Client: How does a binder grip a helical surface where greasy side chains lie among histidines and charged groups? That is the problem on this cytochrome C from Pseudomonadota.

The target is: MMNQTGDSRISLGLGPEQKQHQLANMRSHLKAVQSIIGLISAEQFDEASKVAHNQLGLTPEMEQMCNMFTNDDFKSLGLAFHQSADDLGEVLKSKNLNHSLKALHTTMNYCISCHATFRQ

The starting 72-residue minibinder is: SILDELEKARSRFFENKDVLENGSPKELLKFYAKYLSELFELAGPEDDEDVIEERMEEANEPLSSLISILKQ

Computed backbone of the complex, before any changes:
């Protein structure tokens, strides 16, 4: 039986309360992506920009939360993810559909890559 | 099963050739928005970390196709 070798992801060592908080954040990321696409489809690009900045970007609250983790690689990936979401928020203001979808794709790839390496 | 419903949602998106071939950008975006709604409705609030990550991957894959279509 290969308990430790069956999951190559790096554990963040979170306690139960911290783990539940992180799972809630991950679910909110899905909701933010859904909201952004819905808003783009309604041509509400400025509202989509606000969702990107407020729900995915590097807000003071997200920066404080990222600074609570001790793994430097996870912190760096988390900051890169949140920064890419602020970049998406700025791209959305241009109202360019193709650029906006590419920026969203980049942000989603950061999320996928981070969680392929680390576990909560 | 949830896996069967997820496969049906994915098949509805990728195999709806009328929308993918003939749809305007707005129609394609609404189609994708509906796909995301179905995908995330199946991902309940009690889903574990691996399920949440899988839903993000399943959302991202059709997005790549959409970007390619809209470049034309």

Consultant: It must cover the hydrocarbon while giving buried polar groups partners, here mainly using its helices 3 and 4. All structures and outcomes are computed, not measured. Each design makes substitutions in the best binder so far and is compared with it.

Client: Would you expect E53F, M56E and K71D to destabilise the complex?

Consultant: No, it is likely stabilised, and all three carry forward. D71 turns a like-charge encounter with target K102 into a salt bridge. E56 trades some of methionine's packing for a hydrogen bond to target H115, which position 53 still touches. Their separate contributions are unknown.

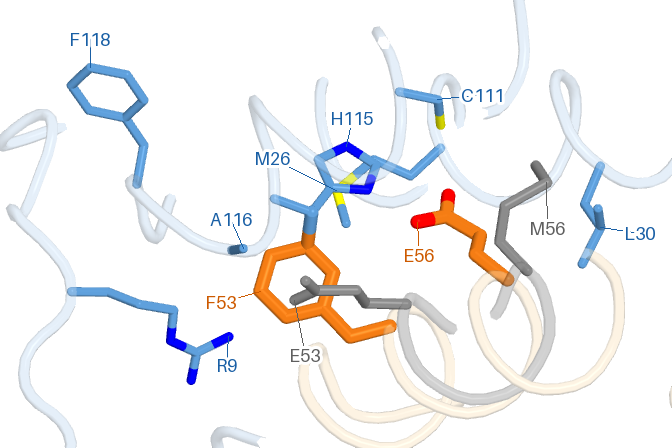
M56E and E53F near target L30, C111 and H115, with old side chains gray, new ones orange and target residues blue. In every panel, a dashed line is a polar contact in that particular model; a bond that most other predictions lack is treated as absent in the text.

Client: Do D47S, E49K and L66M undermine the best design so far?

Consultant: Yes, predicted binding falls sharply. Position 49 loses its hydrogen bond to the target's Q120 backbone and puts positive charge near target R9, plausibly outweighing M66's new contact with target L101.

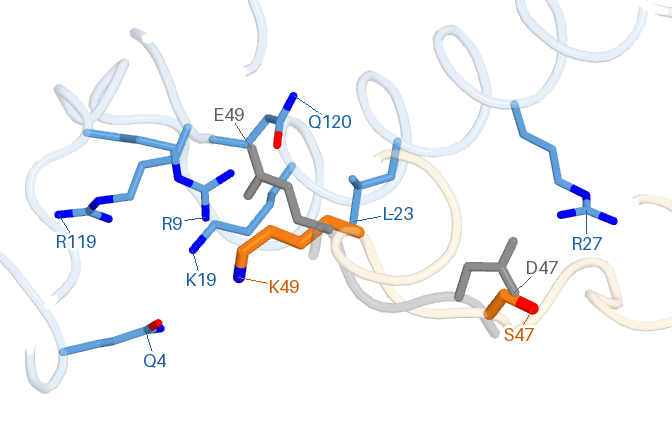
E49K and D47S near target R9, R27 and Q120.

Client: Should P25F, L29I and Y32F count as a gain of binding?

Consultant: No, a large loss is predicted. F25 reaches target L97 and L101, and F32 keeps target I37, but I29 lets go of target I40 and L101, perhaps fitting less well.

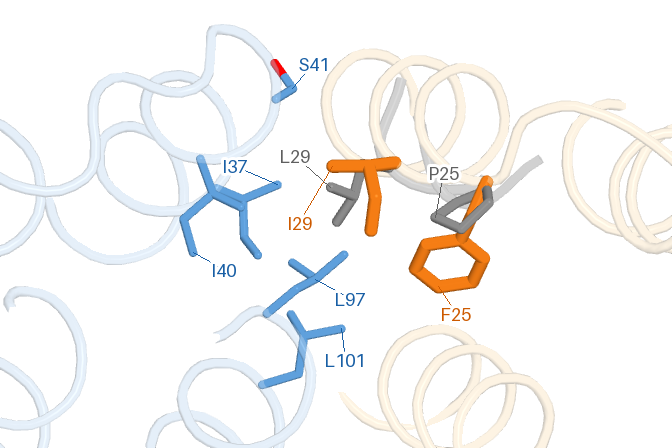
L29I and P25F near target I40, L97 and L101.

Client: Are L36Q, F40Q and D50E bad news for binding?

Consultant: Yes, predicted binding suffers badly, with no reliable placement of the binder. L36 and F40 cover the target's L30 to I37 stretch, where two polar glutamines may be poor replacements.

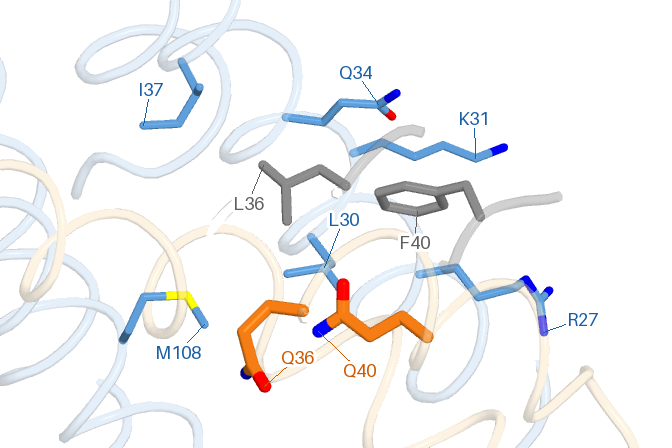
L36Q and F40Q laid onto the earlier pose, near target L30, Q34 and I37.

Client: Is N60Y tolerated without loss of affinity?

Consultant: Yes, predicted affinity even improves, and Y60 is kept. Tyrosine retains asparagine's contacts with target M108, N109 and I112, adding packing and a hydrogen bond with target H105. A large ring with a polar tip seems to suit this mixed patch.

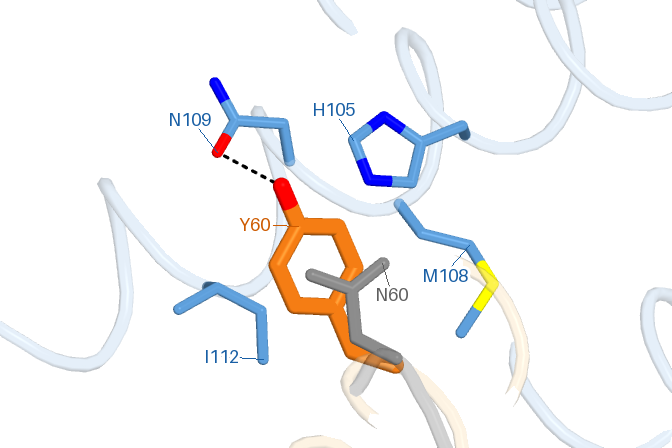
N60Y among target H105, M108, N109 and I112.

Client: Would P25Y destabilise the complex?

Consultant: Yes, likely by a lot. Tyrosine rests on target L97, which proline only grazes, but binder R55 and E57 lose packing elsewhere. The local contacts don't explain the drop; proline may help shape helix 3.

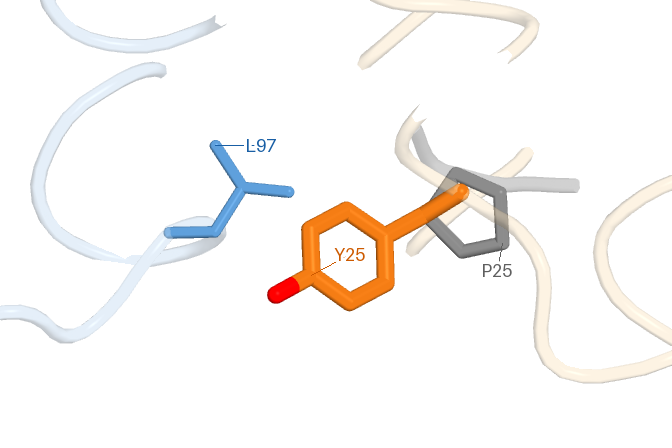
P25Y beside target L97.

Client: Does F53H undermine the best design so far?

Consultant: No, it is predicted to keep pace, though F53 stays. Histidine holds target H115 while losing target I112 and A116, so those extra contacts appear dispensable.

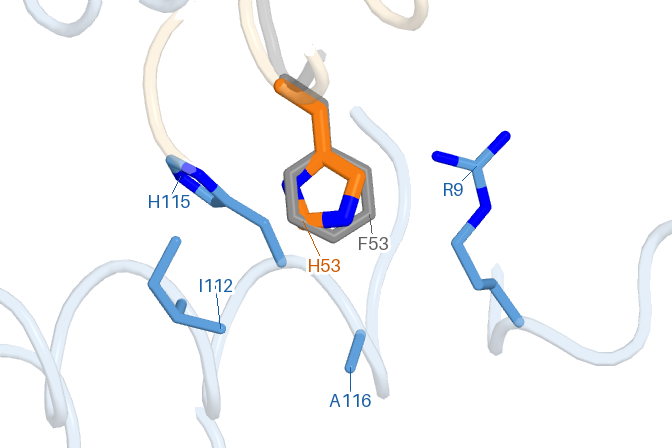
F53H near target I112, H115 and A116.

Client: Do F40Y, L63K and L66F make a gain-of-binding variant?

Consultant: No, predicted binding drops steeply, and the binder's position becomes uncertain. L63 normally nestles against target L101, L104 and H105. Burying a charge there is a plausible cause, though it isn't isolated.

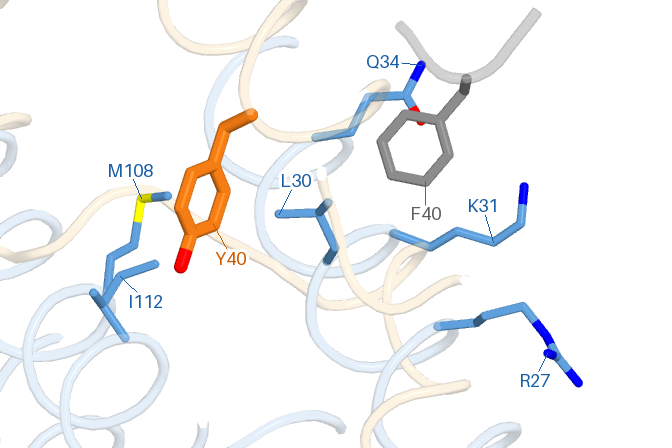
F40Y laid onto the earlier pose, near target L30, K31 and Q34.

Client: Are Y32F, L63E and L70Q bad news?

Consultant: Yes, expected binding suffers greatly, again without a dependable arrangement. Position 63 may dislike either charge, but the other two substitutions could share the blame.

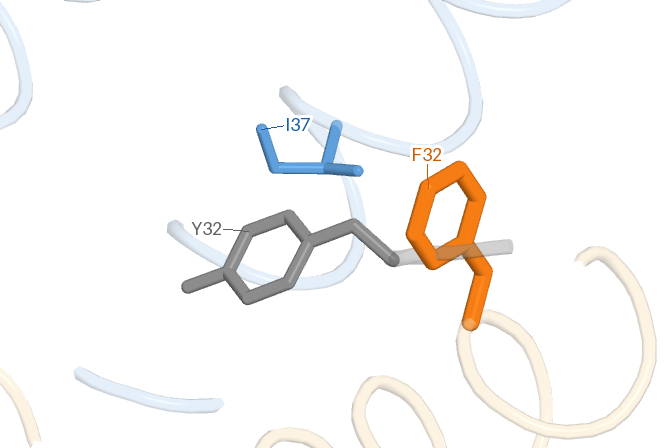
Y32F laid onto the earlier pose, beside target I37.

Client: Are K30L, Y32W and S64A tolerated?

Consultant: No, much predicted affinity is lost. L30 settles against target S41, but W32 loses steady contact with target I37, and A64 lacks the hydroxyl that bonds to target H105.

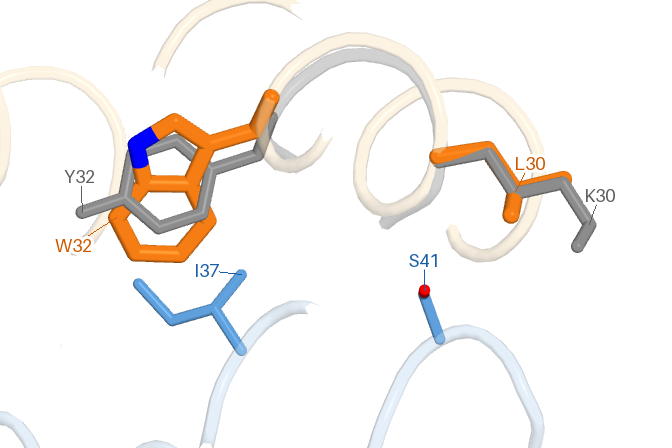
K30L and Y32W near target I37 and S41.

Client: Would you expect R55V to destabilise the complex?

Consultant: No, stability likely stays about the same, and R55 remains. Both side chains lean on target L30, suggesting that arginine's charge matters little here.

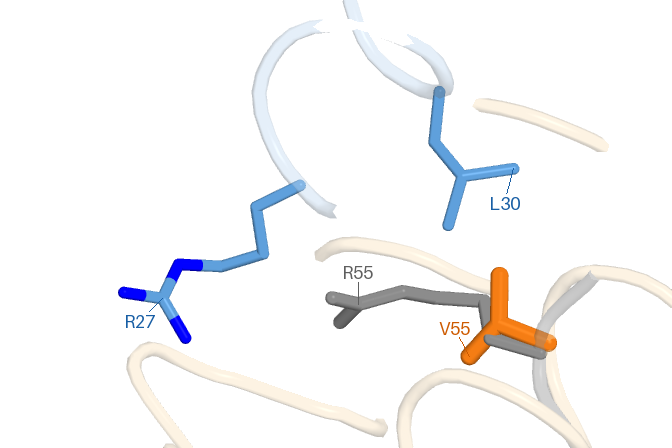
R55V near target R27 and L30.

Client: Does A59V undermine what already works?

Consultant: No, it keeps pace in the prediction, without being adopted. Valine meets target M108 more fully, while binder R55 slips off target L30, possibly an even trade.

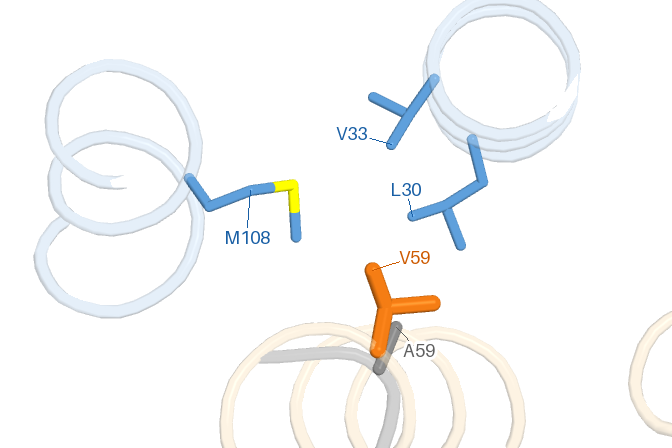
A59V near target L30, V33 and M108.

Client: Should Y60H be considered a gain of binding?

Consultant: No, it loses predicted binding. Histidine keeps the hydrogen bonds to target H105 and N109 but no longer packs against the latter. Tyrosine's larger surface therefore seems to matter too.

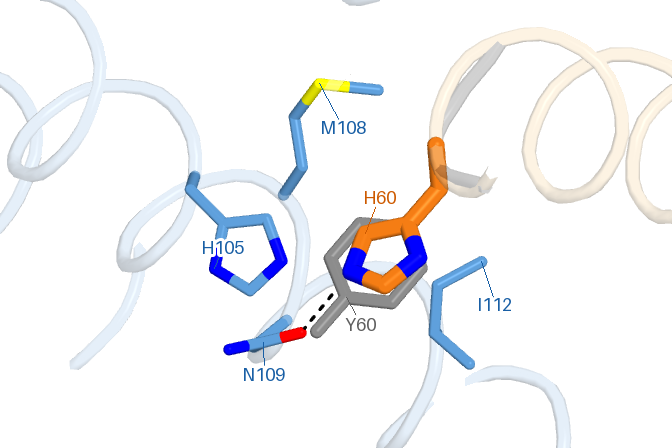
Y60H among target H105, M108, N109 and I112.

Client: Are F53E, R55Y and S68E bad news for binding?

Consultant: Yes, modelled binding suffers. E53 leaves target I112, H115 and A116 for a salt bridge with target K19, and binder D50 loses its bridge to target R9. Y55's added contact with target R27 apparently cannot compensate, and E68 makes no lasting contact.

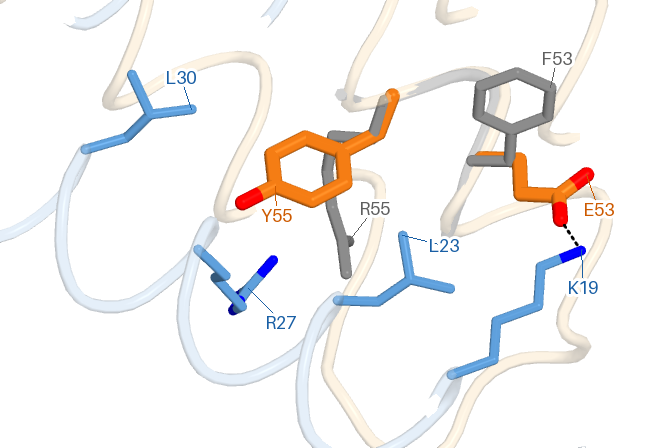
F53E and R55Y near target K19, R27 and L30, with the old binder laid onto the new pose.

Client: Are N16K, L29V and F40E tolerated without loss of affinity?

Consultant: Yes, predicted affinity improves, and all three carry forward. V29 keeps target I40, S41 and L97, while binder A33 takes over its contact with target I37. E40 gives up target L30 but stays against target Q34 and K31, whose positive charge may suit it. K16 has no steady partner. No single substitution can be credited.

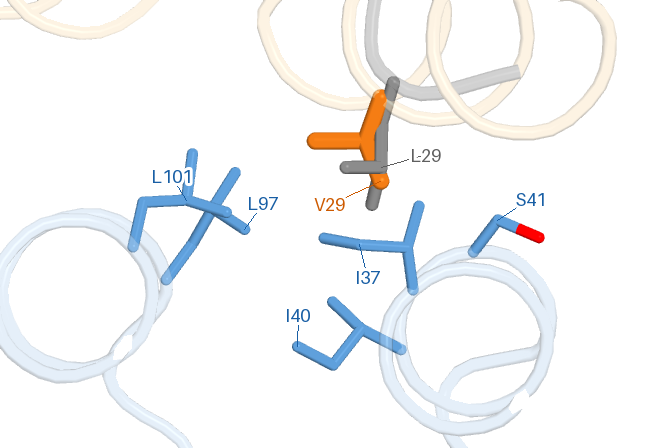
L29V near target I37, I40, S41 and L97.

Client: Would P25V, I52F and L70Q destabilise the complex?

Consultant: Yes, likely severely. Yet V25 gains target L97, F52 adds target L30, and Q70 hydrogen-bonds to target N98. Binder K30, E49 and F53 lose contacts, hinting at a disturbed fit, but the size of the drop is unexplained.

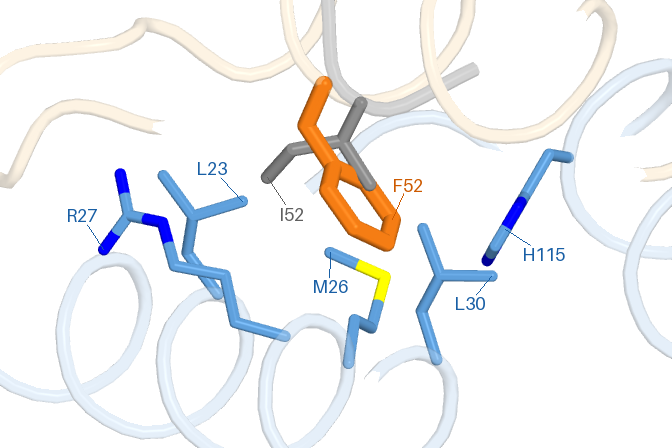
I52F near target L23, M26, R27 and L30.

Client: Do K26Y, K30H and S37N undermine the best design so far?

Consultant: No, they are predicted to keep pace, and are not retained. Y26 swaps a salt bridge with target E43 for packing on target E43, F45 and L97. H30 loses a hydrogen bond to the target's S41 backbone, while N37 gains one to target Q34. These exchanges may cancel.

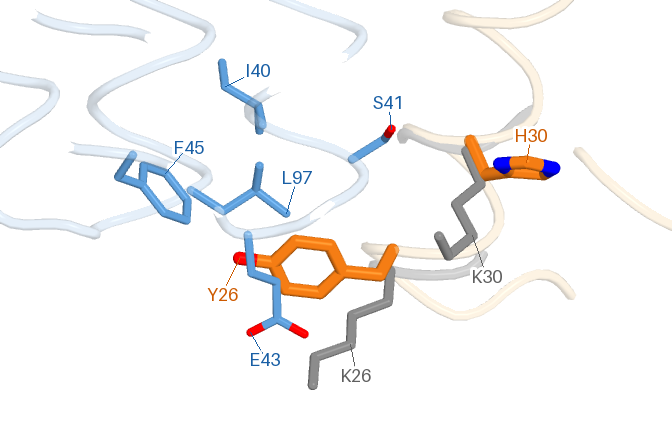
K26Y and K30H near target S41, E43, F45 and L97.

Client: Do D50N, E56N and S64P gain binding?

Consultant: No, a large loss is predicted, with no trustworthy bound structure. They replace the partners of target R9, H115 and H105 at once, and proline may also distort helix 4.

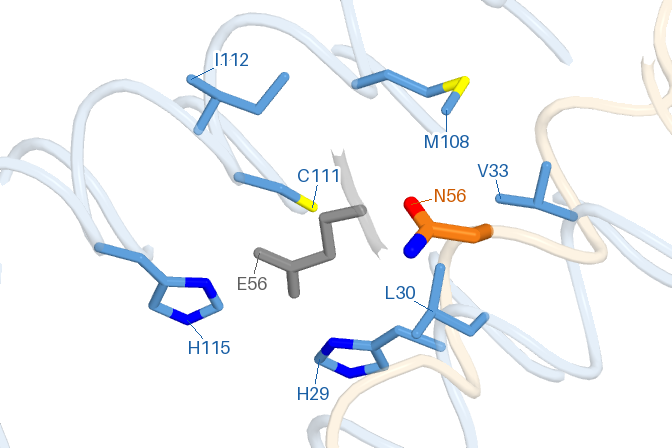
E56N laid onto the earlier pose, near target L30, C111 and H115.

Client: Which design is best overall?

Consultant: The one carrying N16K, L29V, F40E, E53F, M56E, N60Y and K71D. It is predicted to bind far better than the start, with a confidently modelled interface.

Its sequence is: SILDELEKARSRFFEKKDVLENGSPKELVKFYAKYLSELEELAGPEDDEDVIFEREEEAYEPLSSLISILDQ

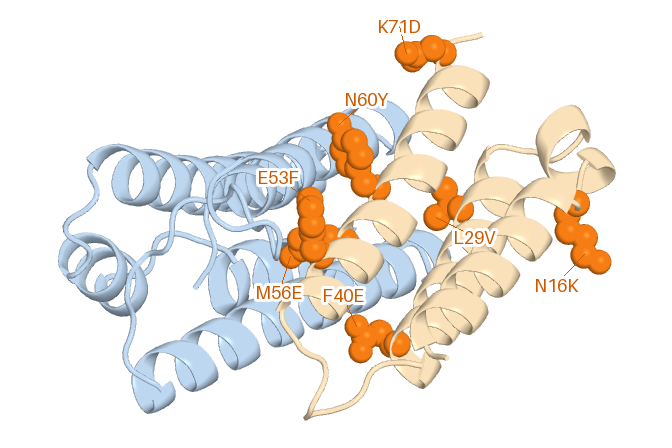
The final complex, target pale blue and binder pale orange, with side chains that differ from the start as orange spheres.

Client: So what does this target want from a binder?

Consultant: The predictions favor hydrophobic packing interspersed with matched polar groups. On helix 3, binder V29, Y32, A33 and L36 cover the patch around target I37 and I40. On helix 4, aliphatic I52 meets target L23 and M26, while L63 and I67 cover target L101 and H105.

The clearest single gain is tyrosine at 60, which both packs and hydrogen-bonds. Position 53 accepts phenylalanine or histidine, and 55 and 59 tolerate valine. Favored designs place acids at 40, 49, 50, 56 and 71, facing target K31, R119, R9, H115 and K102 respectively, with serine at 64 bonding to target H105.

The predictions argue against tyrosine at 25 and histidine at 60. Less certainly, since these come in combinations, they disfavor other replacements of P25, charge at 63, lysine at 49, tryptophan at 32, glutamine at 36 and proline at 64.